The binder covers a mostly helical surface of the target AntA, where nonpolar and aromatic side chains lie alongside arginines and short stretches of loop. It is a minibinder of 77 residues. All structures and effects described here are computed rather than measured, with each outcome resting on a prediction of interface quality.

Target sequence: MRTLNDPCAPPVTPLLRRAQAGDRQAMNDLLLHIAPYVGRLCLPIAQGHSSDAAQEAMLAIYRGIRGLREPAAFYGWVRAVTVREAIRTSKRLSQGSADGLPDLAQDADPLDTVHISDVMDRLPDQHRQILTLRAVYGMNEQEMAATLSLPVGTVRSRLHRARRNFQDAWHQRAA

Starting binder sequence: SIKHFQAISREIVEKLKDRKEIPKVAMILYYFILITGDKEIKDKAEETREAAHKKDYERAEKLAEELKELVDEKAKQ

A model of the two together, with the target as the first chain:
Amino acid sequence: MRTLNDPCAPPVTPLLRRAQAGDRQAMNDLLLHIAPYVGRLCLPIAQGHSSDAAQEAMLAIYRGIRGLREPAAFYGWVRAVTVREAIRTSKRLSQGSADGLPDLAQDADPLDTVHISDVMDRLPDQHRQILTLRAVYGMNEQEMAATLSLPVGTVRSRLHRARRNFQDAWHQRAA
Amino acid sequence: SIKHFQAISREIVEKLKDRKEIPKVAMILYYFILITGDKEIKDKAEETREAAHKKDYERAEKLAEELKELVDEKAKQ
Repeated sequence: MRTLNDPCAPPVTPLLRRAQAGDRQAMNDLLLHIAPYVGRLCLPIAQGHSSDAAQEAMLAIYRGIRGLREPAAFYGWVRAVTVREAIRTSKRLSQGSADGLPDLAQDADPLDTVHISDVMDRLPDQHRQILTLRAVYGMNEQEMAATLSLPVGTVRSRLHRARRNFQDAWHQRAA
Repeated sequence: SIKHFQAISREIVEKLKDRKEIPKVAMILYYFILITGDKEIKDKAEETREAAHKKDYERAEKLAEELKELVDEKAKQ
């Protein structure tokens, strides 16, 4: 199986530059190489919509690749674009399918061995989102700022409030 | 509540046995670190999360078992 993480794979920089110059074969090869990575990146945010999110992310990557100035930033840029598209797709499809869920039935599970997901579901979307970026993707504050198109200070304050909200909700559930 | 920490640590061990669940394990570990006040538990959970992120699954499984044992030992106090 060929992946972009294969240490024997050709360097991505020449392929990327050829794709940026309009070489259709180079673009196809590049997109094929990143497609499995893009798919995996969509799962934690888009869940059941990850196929749609991956398709939108691949399209966004195709459209935006000429704007990438530093080839060394390619994989970080792919991750940022992909996560952004997964967030957008999740918001769009959830608003169309779910309007206020009765959460109490979900909390009645007598064998609830993972209270964390229940607490996360009760958080405002922006808090759940930023904690997911930190927890699942391991993003630092600068990476989050680039991904969300927010000032770093806004990311810091939102992450702080999200952590506090999570801790408070956790302790309220334990009471 | 130490019983909740025992349940969480057991779920971590269980989910590490299934490769499809590993991204969820990293998430669970992050939040477990946020709610624990015990430094030894926090440090072990951090090591476990790092190993899972690096895809060092055998090390992550060993560390998760150690985390579970540490939580159980604290529960006896």

In the starting design, the first lead, helix 2 supplies most of the interface. Binder M27 rests on target V136, while binder Y30 lies against target L131, R134 and A135 and hydrogen-bonds to R163. Binder Y31, L34 and I35 gather around target F166. From helix 1, I8 meets target W170 and E11 hydrogen-bonds to target T113. All edits are to the binder.

## Trial 1: positions 4 and 30

H to Q at position 4 with Y to D at position 30 underperforms the current lead in silico. The variant cannot be placed reliably on the target. H4 has no stable contact to lose, so the likelier cause is that a short aspartate cannot replace the tyrosine's packing and reach toward target R163.

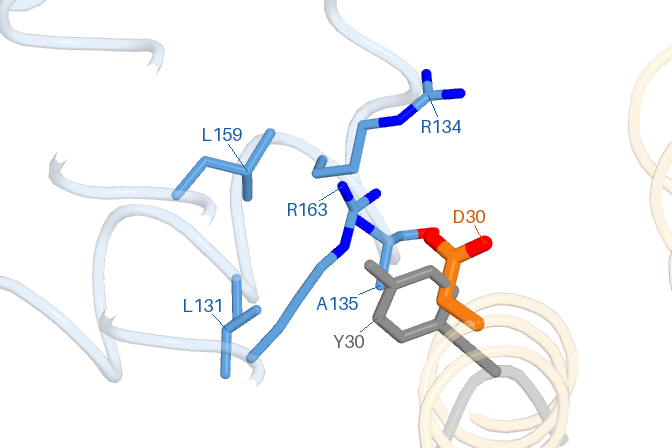
Y to D at position 30, with the old side chain gray, the new one orange, and target L131, R134, A135, L159 and R163 blue. Each close-up shows one of several predicted models, with close polar atoms joined by dashes; some don't hold up in repeat predictions, and the text doesn't count them.

## Trial 2: positions 11 and 34

Changing E to R at position 11 and L to H at position 34 also underperforms in silico. No dependable binding arrangement emerges. Losing E11's hydrogen bond to target T113 could matter, as could putting a polar ring where L34 fits against target R163 and F166.

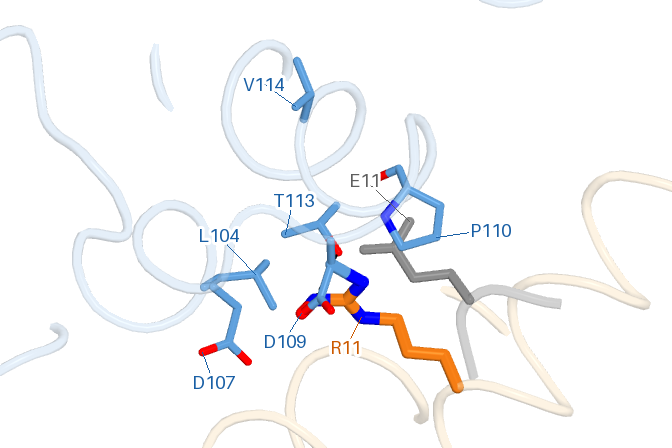
E to R at position 11, with target D107, D109, T113 and V114.

## Trial 3: positions 26 and 32

A to K at position 26 with F to L at position 32 outperforms the starting design in silico, and both edits are carried forward. Where alanine only grazes target A135, the longer lysine lies along target V136 and hydrogen-bonds to its backbone. Binder R49 gains a hydrogen bond to the backbone of target A135, while binder Y31 loses its contact with that residue. Position 32 stays off the interface, making lysine the more plausible contributor, though it is not tested alone.

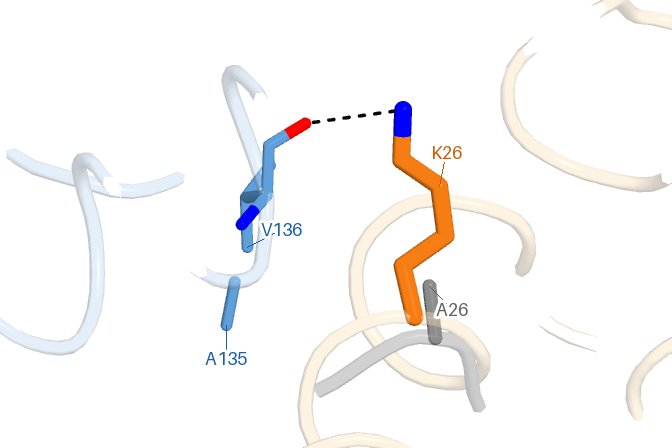
A to K at position 26, beside target A135 and V136.

## Trial 4: positions 26 and 49

With K to Y at position 26 and R to F at position 49, the design underperforms in silico. Tyrosine still touches target V136 and phenylalanine meets target R134, but the hydrogen bonds from these positions to the target backbone disappear and the binder shifts. A new salt bridge from binder E50 to target R134 apparently does not compensate.

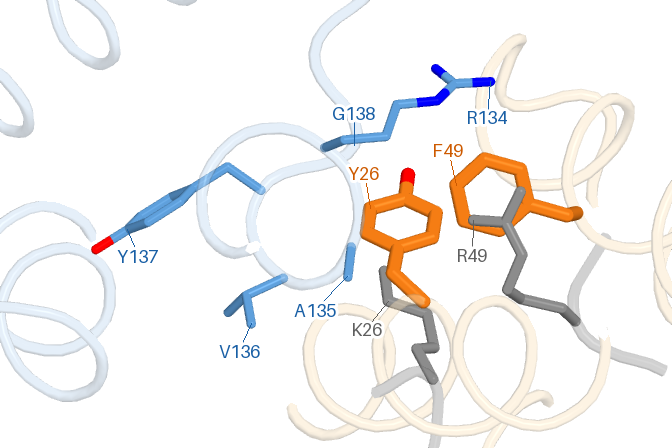
K to Y at position 26 and R to F at position 49, with target R134 through G138.

## Trial 5: positions 34 and 53

L to V at position 34, paired with H to K at position 53, underperforms in silico by a wide margin. The prediction settles on no reliable complex. Since H53 only skims target V136 through G138, suspicion falls on valine, which may be too short to fill leucine's place against target R163 and F166.

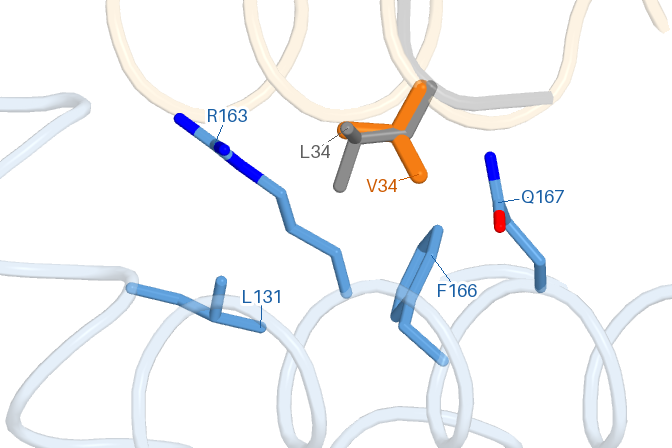
L to V at position 34, overlaid on the earlier design's pose, with target L131, R163, F166 and Q167.

## Trial 6: positions 7 and 49

A to V at position 7 with R to W at position 49 greatly outperforms the current lead in silico and replaces it. Arginine hydrogen-bonds to the backbone of target R134 and A135; tryptophan keeps the latter bond and adds packing against target A135 and G138. Its combination of a donor and a broad ring probably explains the gain, as position 7 merely loses a faint contact with target T113.

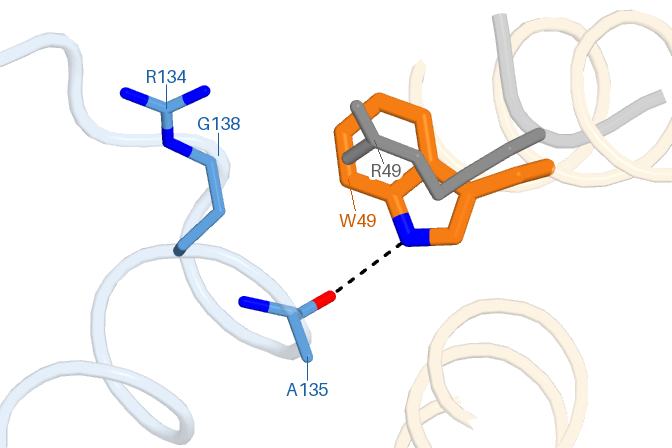
R to W at position 49, with target R134, A135 and G138.

## Trial 7: positions 27 and 34

The variant carrying M to I at position 27 and L to Q at position 34 underperforms severely in silico. The binder moves, and position 27 trades target T132 for I116, M120 and F166 while keeping V136. Glutamine retains target R163 but loses F166 and the backbone hydrogen bond to Q167. A polar amide may suit this site poorly, although either edit could be responsible.

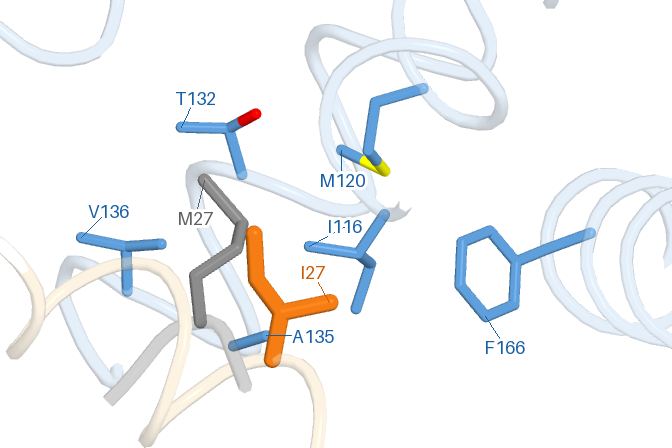
M to I at position 27, with target I116, M120, T132, V136 and F166.

## Trial 8: positions 15 and 34

K to R at position 15 with L to I at position 34 roughly matches the current lead in silico and is not kept. Isoleucine preserves the contacts with target R163 and F166 and the backbone hydrogen bond to Q167, suggesting that a nonpolar side chain of leucine's size suffices. The new arginine only brushes target L111.

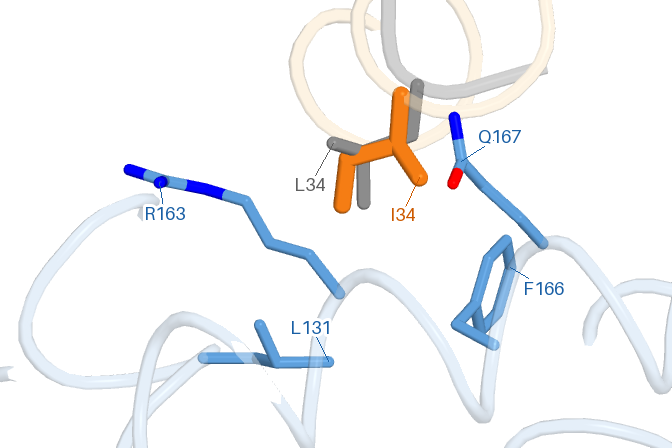
L to I at position 34, with target L131, R163, F166 and Q167.

## Trial 9: positions 24 and 26

Together, K to A at position 24 and K to F at position 26 underperform in silico. Position 24 makes no lasting contact in either form. Phenylalanine touches target V136 without lysine's hydrogen bond, and the binder shifts, losing contacts with target P44, I116 and T132. The similar result with tyrosine hints that a ring fits awkwardly here.

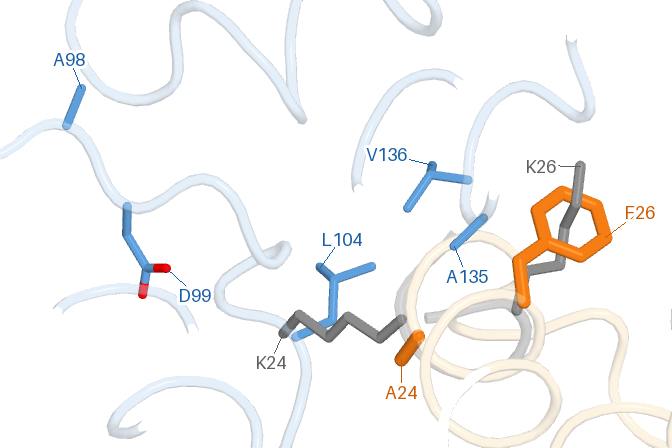
K to F at position 26 and K to A at position 24, with target A98, D99, L104, A135 and V136.

## Trial 10: positions 24 and 31

K to Y at position 24 with Y to V at position 31 strongly underperforms in silico. The binder has no trustworthy placement. In the current lead, Y31 contacts target I116, M120 and F166 while K24 has no regular partner, which points tentatively to the valine.

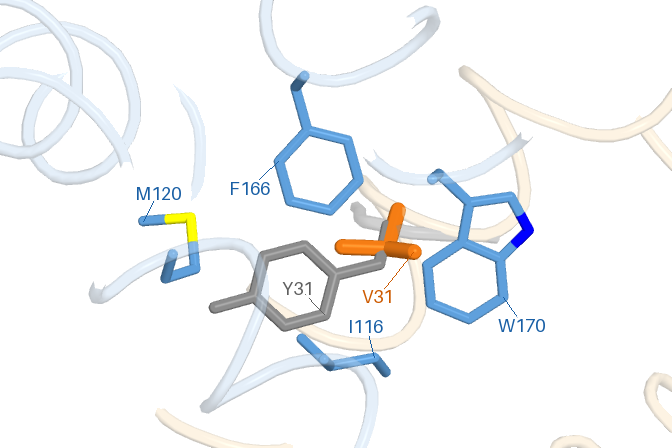
Y to V at position 31, with target I116, M120, F166 and W170.

## Trial 11: positions 26 and 31

Combining K to R at position 26 with Y to R at position 31 also underperforms heavily in silico. R26 reproduces lysine's interactions with target V136. R31 keeps tyrosine's neighbours, target I116, M120 and F166, in a shifted complex, and placing a charge among these nonpolar residues is the likely cost.

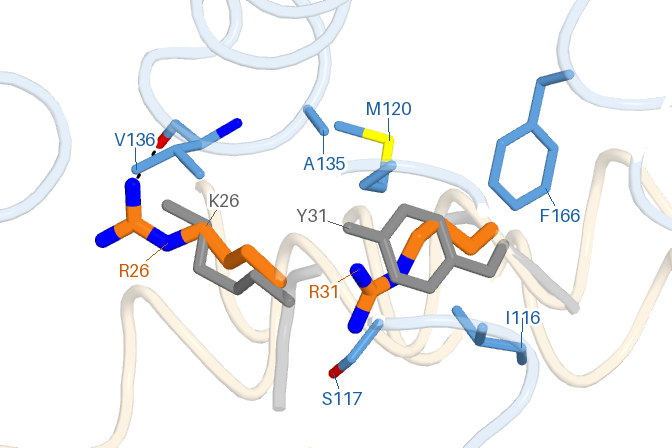
Y to R at position 31 and K to R at position 26, with target I116, M120, V136 and F166.

## Trial 12: positions 24 and 35

K to Y at position 24 with I to W at position 35 performs about level with the current lead in silico, so the lead stands. The binder, however, sits differently. Position 35 leaves target F166 and W170 for target L4, L43, P44 and V136, and Y24 reaches target R163. The tie therefore does not show that tryptophan fits the original site.

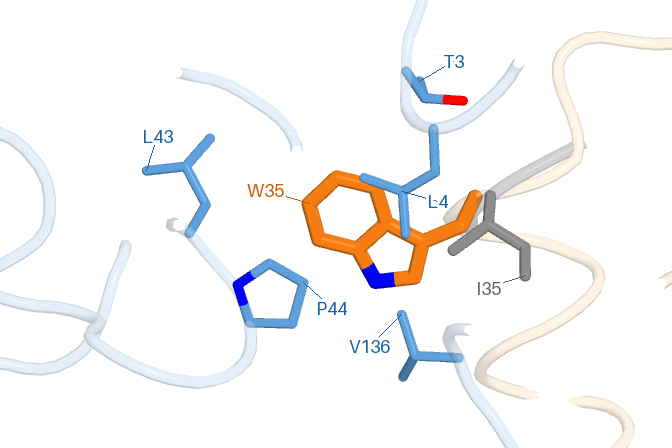
I to W at position 35, with the old binder overlaid on the new pose near target L4, L43, P44 and V136.

## Trial 13: positions 7 and 35

In silico, V to H at position 7 with I to T at position 35 underperforms. Histidine scarcely reaches target L111. Threonine still meets target F166 and W170, but the binder shifts and its I8 loses target I116. A smaller, more polar side chain may cover those aromatic rings less well.

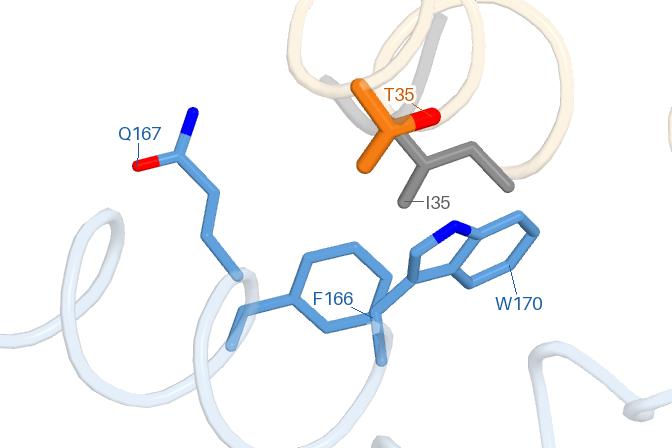
I to T at position 35, with target F166, Q167 and W170.

## Trial 14: positions 28 and 31

I to T at position 28 with Y to G at position 31 outperforms in silico, and this variant becomes the current lead. Glycine gives up tyrosine's packing, only grazing target I116 and F166, and position 28 gains a faint contact with I116. As the binder resettles, its I8 gains target W170 and its M27 gains target M120. Removing the side chain may allow an approach that valine and arginine do not, but threonine's share is unresolved.

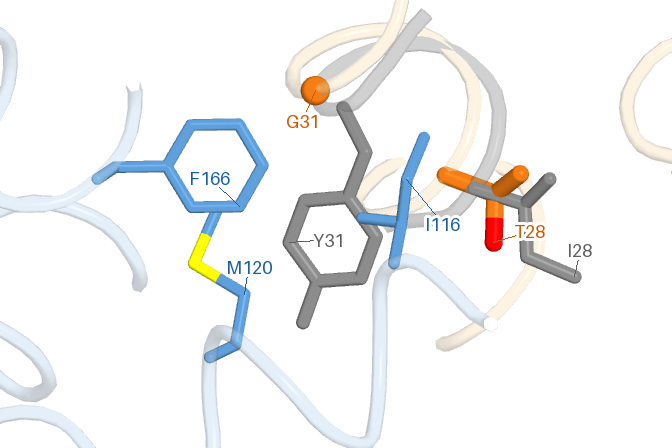
Y to G at position 31 and I to T at position 28, with target I116, M120 and F166.

## Trial 15: positions 19 and 26

R to K at position 19 and K to L at position 26 leave performance essentially unchanged in silico, and neither is retained. Position 19 remains off the interface. Leucine rests on target V136 without lysine's hydrogen bond, a loss perhaps offset by a new bond from binder H53 to the backbone of target A135.

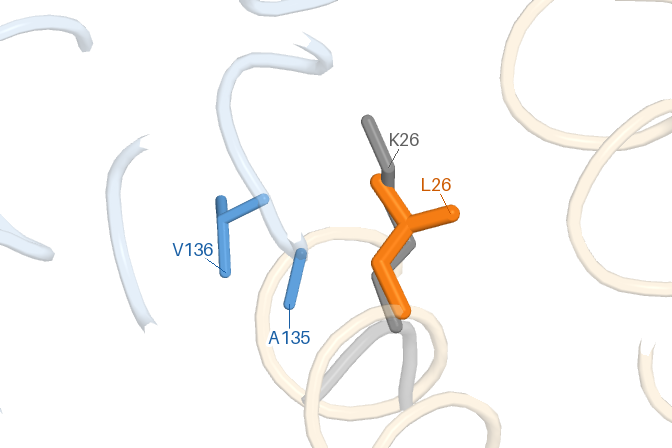
K to L at position 26, beside target A135 and V136.

## Trial 16: positions 26 and 34

A design with K to G at position 26 and L to K at position 34 underperforms by a large margin in silico. No convincing complex is predicted. Glycine removes the side chain that engages target V136, and lysine brings charge to leucine's site beside target R163 and F166; both may contribute.

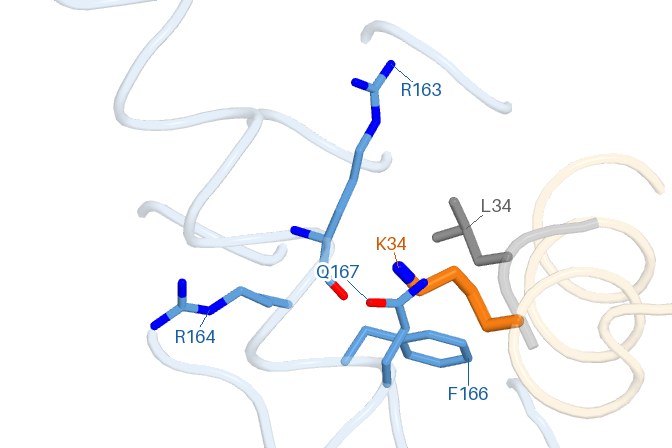
L to K at position 34, overlaid on the earlier design's pose, with target R163, R164, F166 and Q167.

## What the predictions favor

The best design overall is that of trial 14, which far outperforms the start in silico. It differs from the start by carrying V7, K26, T28, G31, L32 and W49.

Final binder sequence: SIKHFQVISREIVEKLKDRKEIPKVKMTLYGLILITGDKEIKDKAEETWEAAHKKDYERAEKLAEELKELVDEKAKQ

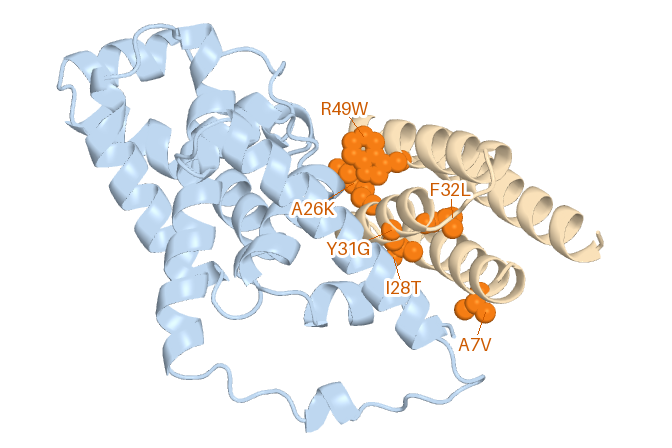
The final complex, with the target pale blue, the binder pale orange, and side chains that differ from the start as orange spheres.

The predictions favor nonpolar cover for target I116, M120, F166 and W170, supplied by binder I8, M27, L34 and I35, with binder H4 also reaching W170. Position 34 appears to need leucine or isoleucine: variants with histidine, valine, glutamine or lysine all underperform. Isoleucine is preferred to threonine at position 35. At position 31, glycine alongside T28 does best and tyrosine is workable, whereas valine and arginine are disfavored.

Along target R134 through G138, the predictions favor side chains that both pack and donate hydrogen bonds. Binder W49 and K26 bond to the target backbone, and binder Y30 reaches across to target R163. Leucine is tolerated at position 26, but aromatic rings there, phenylalanine at 49 and aspartate at 30 all occur in designs that underperform. Because every edit is tested with a partner, these preferences remain inferences about predicted binding.